# Varying an antibody Fv against a DUF190 domain protein

The target was a DUF190 domain-containing protein from the Terrabacteria group: MSDGLRLTAFVSDSDLWHHKPVYHEIVRRAQKAGLAGASAFRGIEGYGATGRIHTTRILSLADELPTIVIIVDTRAKIEAFLPQLDELIPGGLATLEPVEILHFSAARQRRAM

The starting design was an antibody Fv: VH: QVQLVQSGAEVKKPGSSVKVSCKASGGNFGDFLTHWVRQAPGQGLEWIGRIDNDNGVTNYNQKFKGRATITADKSTSTAYMELSSLRSEDTAVYYCAREEFTEPGLLRYWGQGTLVTVSS VL: QIQLTQSPSSLSASVGDRVTITCSASSSVSFIYWYQQKPGKAPKAWIYYTSSLQSGVPSRFSGSGSGTDYTLTISSLQPEDFATYYCQQVSRDIYTFGGGTKVEIK

Predicted structure:
């Protein structure tokens, strides 16, 4: 079994890193580090440590929406990336989950000759 | 081959400024971070700051806040560190170093060092 | 501002000795990095992520630790290992170095 991890970082869409969204900086650094992929997902409603619900359904609460960044790769690559999160989300939350990585073959695509 | 080549030694008077250059070769300049670290004679290593060569974002040791300015020029693959209001305590060898995003936190490659002497 | 305290500041050892260098952080860190520096030369990256050896570093070197307490160990000291060793950490984009440990021949 390939030794894979799913990294899930929990941020707000209003979290900033030098005036840029933190979720964007996580994705940018993952790309530069050669990770297989990184995806940011914006929530439509949620709450965090403050207990206050943020939601797209109510205009005055449609800020600070939850955003999740998911990265899946080998254990070695995910573990090497963790120092980046320590810098980008100090005191924040991330989870690691063991996964089996499946790569679907491109064997149906014929080579051009 | 990764190589960092720094500008030559400098002798400066107190109160003046110095600007040290670090020309990088090997790889894409925007794909790594440039650090500046100094070492006073007989002393240890002291981190000054870093710059992301791609987007220009900098971070500084609080000790040098307001005196150190780090810049990067992608067109020449060269990073710079300027230290103002020089004092005799700033006499040191100044190194540039390269951090790869594939090895975060590690100062992987180092320049040859630039001696800056501050004397009256 | 995490401070790194290296111990000892210097040591004398003979070829073949087992040498242990410690690096203590003022608060918990995720990783420690190690550098070797010889007189008149720039530092060389030696160990990253606490225990991973850089390419070309002999297997007699090892790094270990967690939290606040970290070590670099040389299992059988060789003549080329006489140098100063520095630990380093990064936290919240601030990099700090330990004061160094000079390893000298007895």
């Amino acid at each position: 079994m390939s030794d894979g991890l799913r990294l899930t970082a929990f941020v707000s869409d209003s979290d900033l890193w030098h005036h840029k969204p933190v979720y964007h900086e996580i994705v940018r650094r993952a790309q530069k580090a050669g990770l297989a992929g990184a995806s940011a997902f914006r929530g439509i409603e949620g709450y965090g440590a403050t207990g206050r619900i943020h939601t797209t359904r109510i205009l005055s609460l449609a800020d600070e929406l939850p955003t999740i960044v998911i990265i899946v790769d080998t254990r070695a690559k995910i573990e090497a990336f963790l120092p980046q999160l320590d810098e980008l989300i100090p005191g924040g939350l991330a989870t690691l989950e063991p996964v089996e990585i499946l790569h679907f073959s491109a064997a149906r695509q014929r080579r051009a000759m | 081959q990764v190589q960092l080549v720094q500008s030559g030694a400098e002798v400066k008077k107190p109160g003046s400024s110095v600007k040290v250059s670090c020309k990088a070769s090997g790889g894409n300049f925007g794909d790594f971070l440039t650090h500046w670290v100094r070492q006073a004679p007989g002393q240890g290593l002291e981190w000054i700051g870093r710059i992301d060569n791609d987007n220009g974002v900098t971070n500084y040791n609080q000790k040098f806040k307001g005196r150190a300015t780090i810049t990067a020029d992608k067109s020449t693959s060269t990073a710079y560190m300027e230290l103002s209001s020089l004092r005799s305590e700033d006499t040191a060898v100044y190194y540039c170093a390269r951090e790869e995003f594939t090895e975060p936190g590690l100062l992987r490659y180092w320049g040859q060092g630039t001696l800056v002497t501050v004397s009256s | 501002q995490i401070q790194l305290t290296q111990s000892p500041s210097s040591l004398s050892a003979s070829v073949g000795d087992r040498v242990t260098i410690t690096c203590s952080a003022s608060s918990s860190v995720s990783f420690i990095y190690w550098y070797q520096q010889k007189p008149g030369k720039a530092p060389k990256a030696w160990i990253y992520y606490t225990s991973s050896l850089q390419s070309g570093v002999p297997s007699r070197f090892s790094g270990s630790g967690s939290g606040t307490d970290y070590t670099l160990t040389i299992s059988s000291l060789q003549p080329e290992d006489f140098a100063t060793y520095y630990c380093q950490q990064v936290s919240r984009d601030i990099y700090t170095f330990g004061g160094g440990t000079k390893v000298e021949i007895k």

All structures and binding effects described here were predicted by a model, and experiments might show something different. Antibody residues carry the prefix H: for the heavy chain or L: for the light chain, and target residues have no prefix. Numbering is sequential along each chain.

The Fv started out across two helical stretches of the target. On the largely basic one, H:D31, H:D52 and H:D54 formed salt bridges with R28 or K32, while H:F101 lay against R29, K32 and A33. On the other, L:Y49 met A80, L:F31 met P83, H:P104 met Q84, and H:R50 paired with E87. The target's loop residues W17, H18 and P90 rounded out the site.

1. The first design combined L:D93G/L:Y95W in CDR-L3. The aspartate had rested against W17 and the similarly charged E87, while the tyrosine only grazed E87. The pair outperformed the start by a wide margin in silico and became the best design so far. L:G93 hardly reached E87, and L:W95 had no steady target contact. H:N59 switched its hydrogen bond from H18 to E87, L:R92 gained a backbone hydrogen bond with D86, and H:F101 lost contact with A33. Less crowding and repulsion beside E87 was a plausible cause, though neither substitution was tested alone.

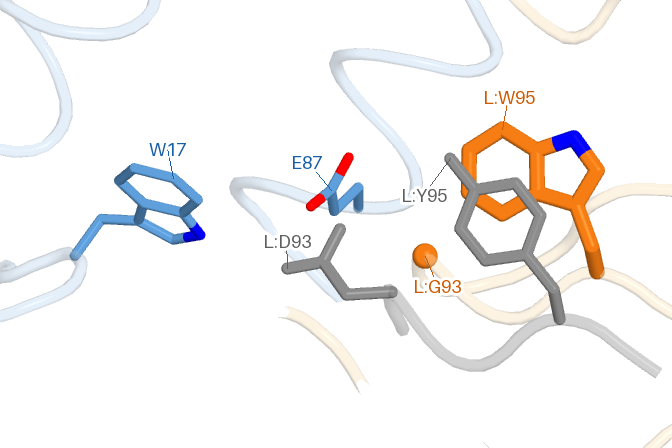
L:D93G/L:Y95W near W17 and E87, with old side chains in gray, new ones in orange and target residues in blue. Here and below, any dashes link polar atoms that lie close in one sampled model; the text counts only contacts that most of the models share.

2. H:V57E replaced a CDR-H2 valine that sat against W17 and H18. This design came out behind the best so far in the prediction and was dropped. The glutamate kept the H18 contact, hydrogen-bonded to W17 and formed a salt bridge with K20, but also approached E25. Repulsion there, together with lost nonpolar packing on W17, may have outweighed the new bonds.

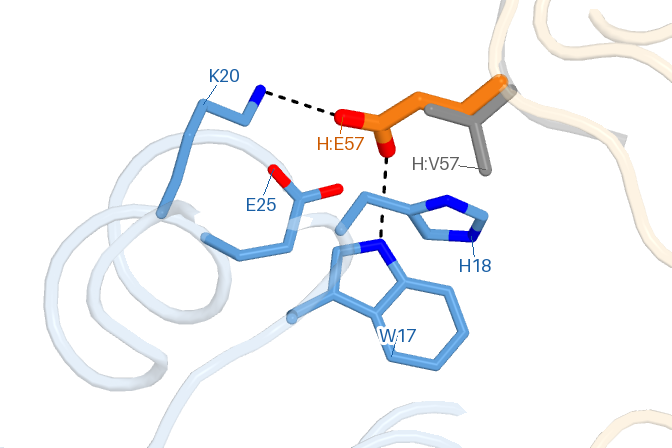
H:V57E with target residues W17, H18, K20 and E25.

3. In CDR-H3, H:F101Y/H:P104L changed a phenylalanine lying along R29 and K32 and a proline touching Q84. The prediction was about level with the best design so far, which stayed in place. Tyrosine preserved both of the ring's contacts, and leucine reached F81 as well as Q84, but H:T102 came away from A33. The gain and loss in packing may have offset each other.

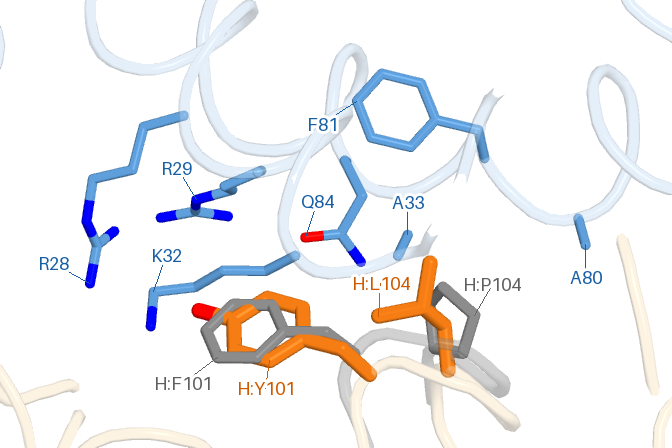
H:F101Y/H:P104L among target residues including R29, K32, A33, F81 and Q84.

4. H:F101S/L:F31L exchanged two aromatic rings, the one on R29 and K32 and a CDR-L1 ring covering E79, A80 and P83. The design underperformed in silico, and neither substitution was kept. Serine retained only K32, leucine just brushed its three neighbors, and the contact between H:T102 and A33 disappeared. The smaller side chains probably covered the helices less well, though the cost could not be divided between them.

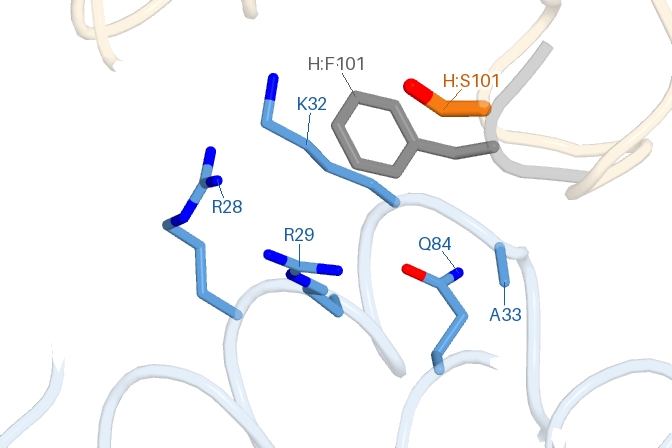
H:F101S with target residues R28, R29, K32, A33 and Q84.

5. H:F101L/L:G93Y altered the same ring on R29 and K32, along with the glycine that grazed E87. In the prediction this pair came out far behind and was discarded. The Fv could not be placed on the target with confidence, so there were no reliable contacts to explain the result.

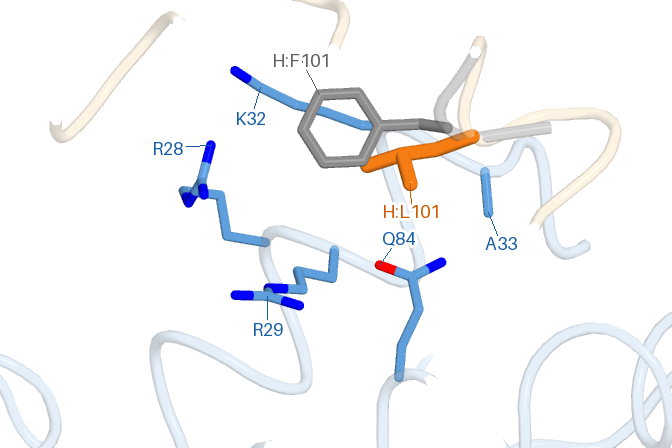
The H:F101L site with target residues R28, R29, K32, A33 and Q84.

6. Next came H:N55D/L:R92N. The CDR-H2 asparagine had skimmed W17, E25 and R28, and the CDR-L3 arginine had leaned on P90 while making a backbone hydrogen bond with D86. The design underperformed the best so far in silico and was set aside. H:D55 formed salt bridges with K20 and R28 but sat near the acidic E25. L:N92 kept the backbone bond and lost P90, suggesting that arginine's reach had been useful.

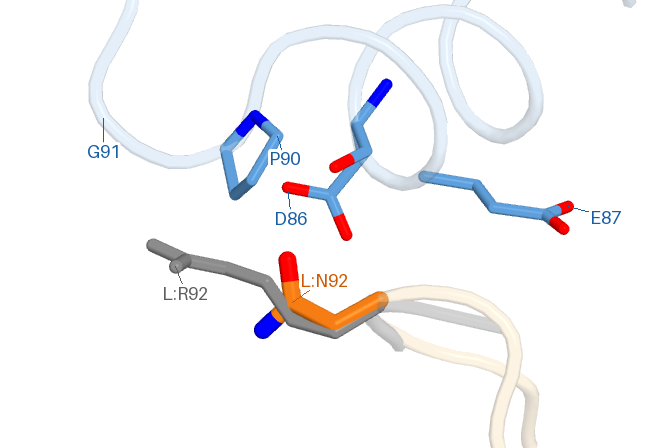
L:R92N with target residues D86, E87, P90 and G91.

7. H:L33F/L:W95Y changed a CDR-H1 leucine and returned L:95 to its starting tyrosine. Neither outgoing residue had touched the target steadily. This design came out ahead in the prediction and became the best so far. H:F33 made only glancing contact with R29 and Q84, and L:Y95 made no steady contact. The larger ring at H:33 might have filled space or supported nearby loops, but the contacts did not explain the gain.

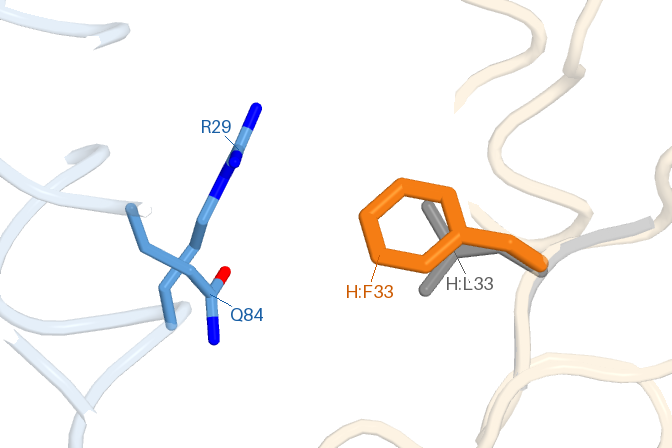
H:L33F with target residues R29 and Q84.

8. H:D54W/H:F101W put tryptophan at two positions. The CDR-H2 aspartate had formed salt bridges with R28 and K32, and the phenylalanine had rested on R29 and K32. The design underperformed badly in silico and went no further. H:W54 scarcely reached R28, both of its salt bridges were gone, and H:G30 lost its backbone hydrogen bond to K32. Since H:W101 kept the old contacts and added Q84, the disrupted charge pairing seemed the likelier cause.

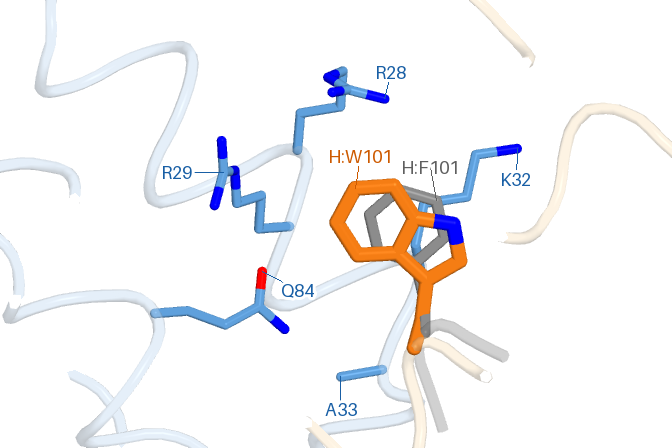
H:F101W with target residues R28, R29, K32, A33 and Q84.

9. L:S30I replaced a CDR-L1 serine that only brushed P83. The single substitution outperformed the best design so far in silico and was carried forward. Isoleucine settled against L82, P83 and D86, although a salt bridge that L:R92 had by then made with D86 was lost. The branched nonpolar side chain probably covered enough extra helix surface to more than compensate.

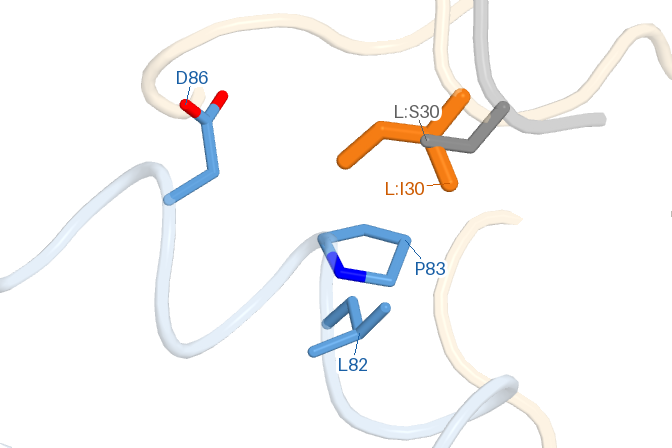
L:S30I with target residues L82, P83 and D86.

10. H:F33Y/H:N55D changed two lightly engaged residues, the first near R29 and Q84 and the second near W17, E25 and R28. The result was roughly a tie in silico, and neither was adopted. Tyrosine hydrogen-bonded to R29 and Q84, while aspartate again paired with K20 and R28 close to E25. The new bonds may only have repaid that repulsion and the cost of removing water from polar groups.

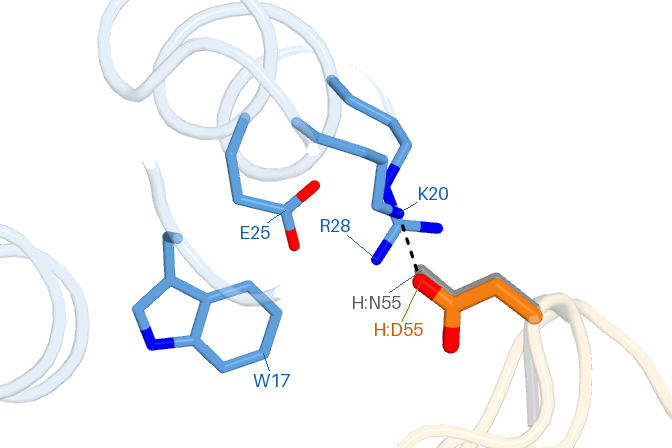
H:N55D with target residues W17, K20, E25 and R28.

11. H:T102M/L:G93N replaced the CDR-H3 threonine resting on A33 and the glycine at the edge of E87. The pair came out behind in the prediction and was not kept. Methionine still met A33 and asparagine now pressed against E87, but H:N59 lost its hydrogen bond to E87 and H:P104 lost a contact with A80. Even a neutral side chain at L:93 may have been in the way.

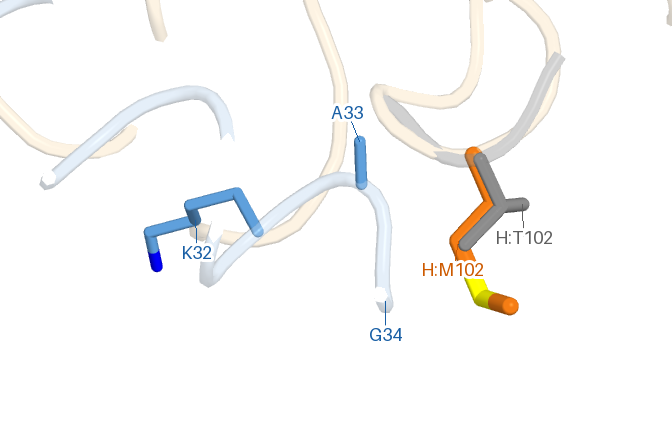
H:T102M with target residues K32, A33 and G34.

12. H:T102V/L:G93Y revisited the same threonine on A33 and glycine beside E87. It too underperformed in silico, leaving the best design so far unchanged. Valine held on to A33 and tyrosine lay against W17 and E87, yet the same H:N59 and H:P104 contacts vanished. The bond from H:N59 to E87 had now been absent with aspartate, asparagine and tyrosine at L:93. That pointed to crowding, although the H:102 substitutions could also have contributed.

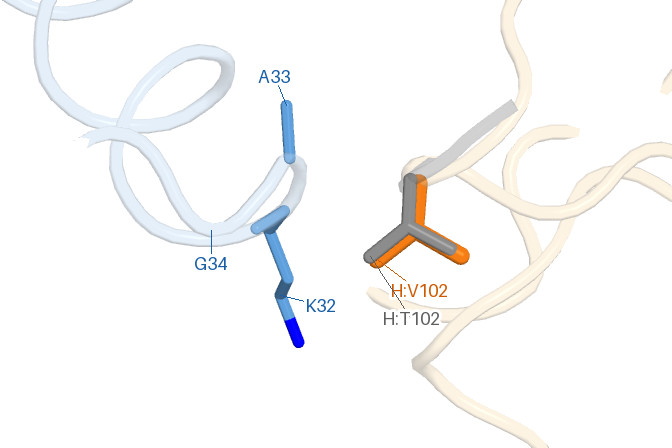
H:T102V with target residues K32, A33 and G34.

13. H:N59Y changed the CDR-H2 asparagine that hydrogen-bonded to E87. The design ran about even with the best so far in the prediction and did not replace it. Tyrosine hydrogen-bonded to both W17 and E87 and nestled against them and H18, while H:D54 stopped packing against K32. The position apparently had room for a ring, but the added contacts brought no clear benefit.

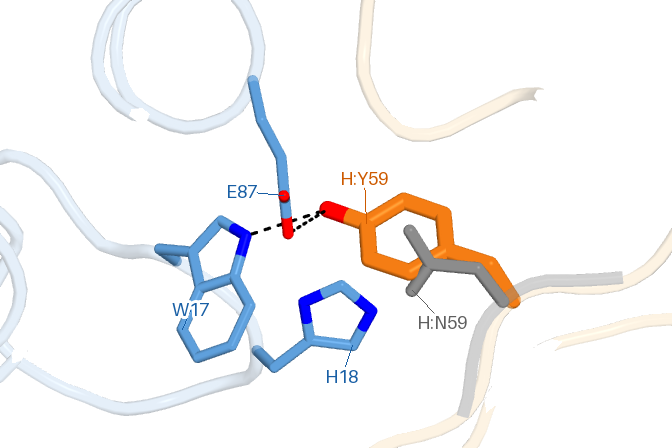
H:N59Y with target residues W17, H18 and E87.

14. In CDR-H1, H:G30R replaced a glycine whose backbone hydrogen-bonded to K32. The prediction was essentially unchanged, so glycine stayed. Arginine made the same bond and added no other contact, as might be expected where the main chain does the work.

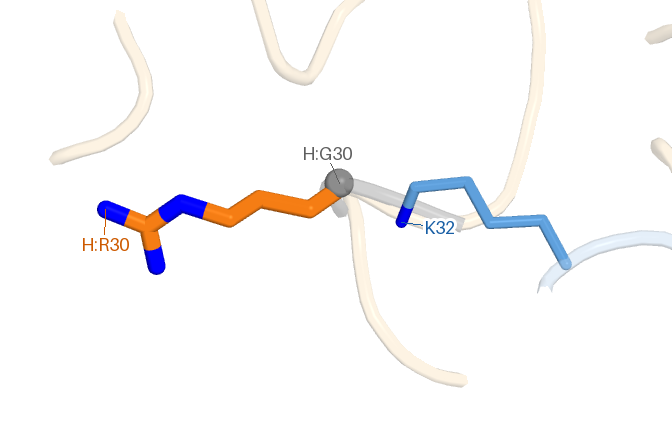
H:G30R with target residue K32.

15. H:F101Y/L:S91R changed the ring on R29 and K32 and a CDR-L3 serine that grazed D86. The pair came out neither clearly ahead nor behind in silico and was not retained. Tyrosine kept K32 and traded its R29 packing for a hydrogen bond to R28 and a backbone hydrogen bond with Q84. Arginine lay against D86 and formed a salt bridge with it. These polar gains may have been offset by the lost packing and by competition with water.

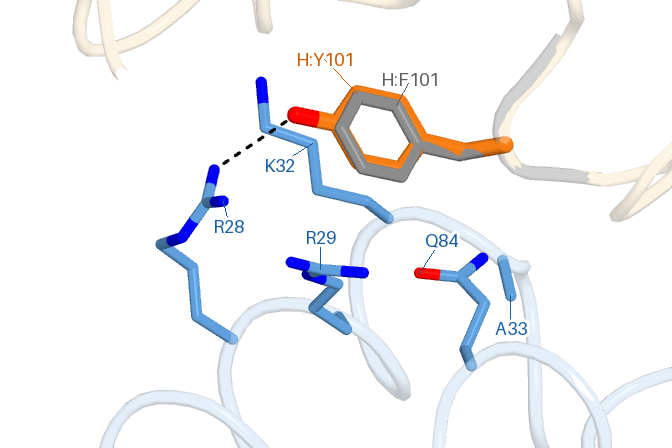
H:F101Y with target residues R28, R29, K32, A33 and Q84.

The best overall was design 9, which differed from the start by H:L33F/L:S30I/L:D93G. It came out far ahead of the start in the prediction, with a confidently modelled interface.

Its sequence was: VH: QVQLVQSGAEVKKPGSSVKVSCKASGGNFGDFFTHWVRQAPGQGLEWIGRIDNDNGVTNYNQKFKGRATITADKSTSTAYMELSSLRSEDTAVYYCAREEFTEPGLLRYWGQGTLVTVSS VL: QIQLTQSPSSLSASVGDRVTITCSASSSVIFIYWYQQKPGKAPKAWIYYTSSLQSGVPSRFSGSGSGTDYTLTISSLQPEDFATYYCQQVSRGIYTFGGGTKVEIK

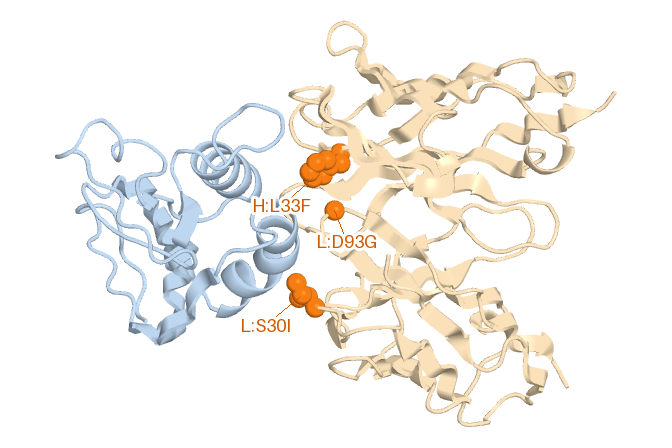
The final complex, with the target in pale blue, the Fv in pale orange and side chains that differ from the start as orange spheres.

Against this target, the predictions favored acidic side chains at H:31, H:52 and H:54 facing R28 and K32, with an aromatic ring at H:101 over R29 and K32. Phenylalanine suited that spot, and tyrosine appeared tolerated. They also favored nonpolar cover from L:I30 and L:F31 around P83, H:V57 against W17 and H18, and a long L:R92 reaching P90. E87 was well served by H:R50 and a hydrogen-bond donor at H:59, with glycine leaving room at L:93. The leading designs also had a ring at H:33, though its role remained unclear.

The choices to avoid, by these predictions, were glutamate at H:57 and, on the less certain evidence of paired substitutions, a side chain at L:93, bulk in place of H:D54, a shorter residue at L:92, or loss of the rings at H:101 and L:31. Extra hydrogen bonds and salt bridges often left predicted binding no better, while the one substitution that improved it alone added nonpolar packing beside P83.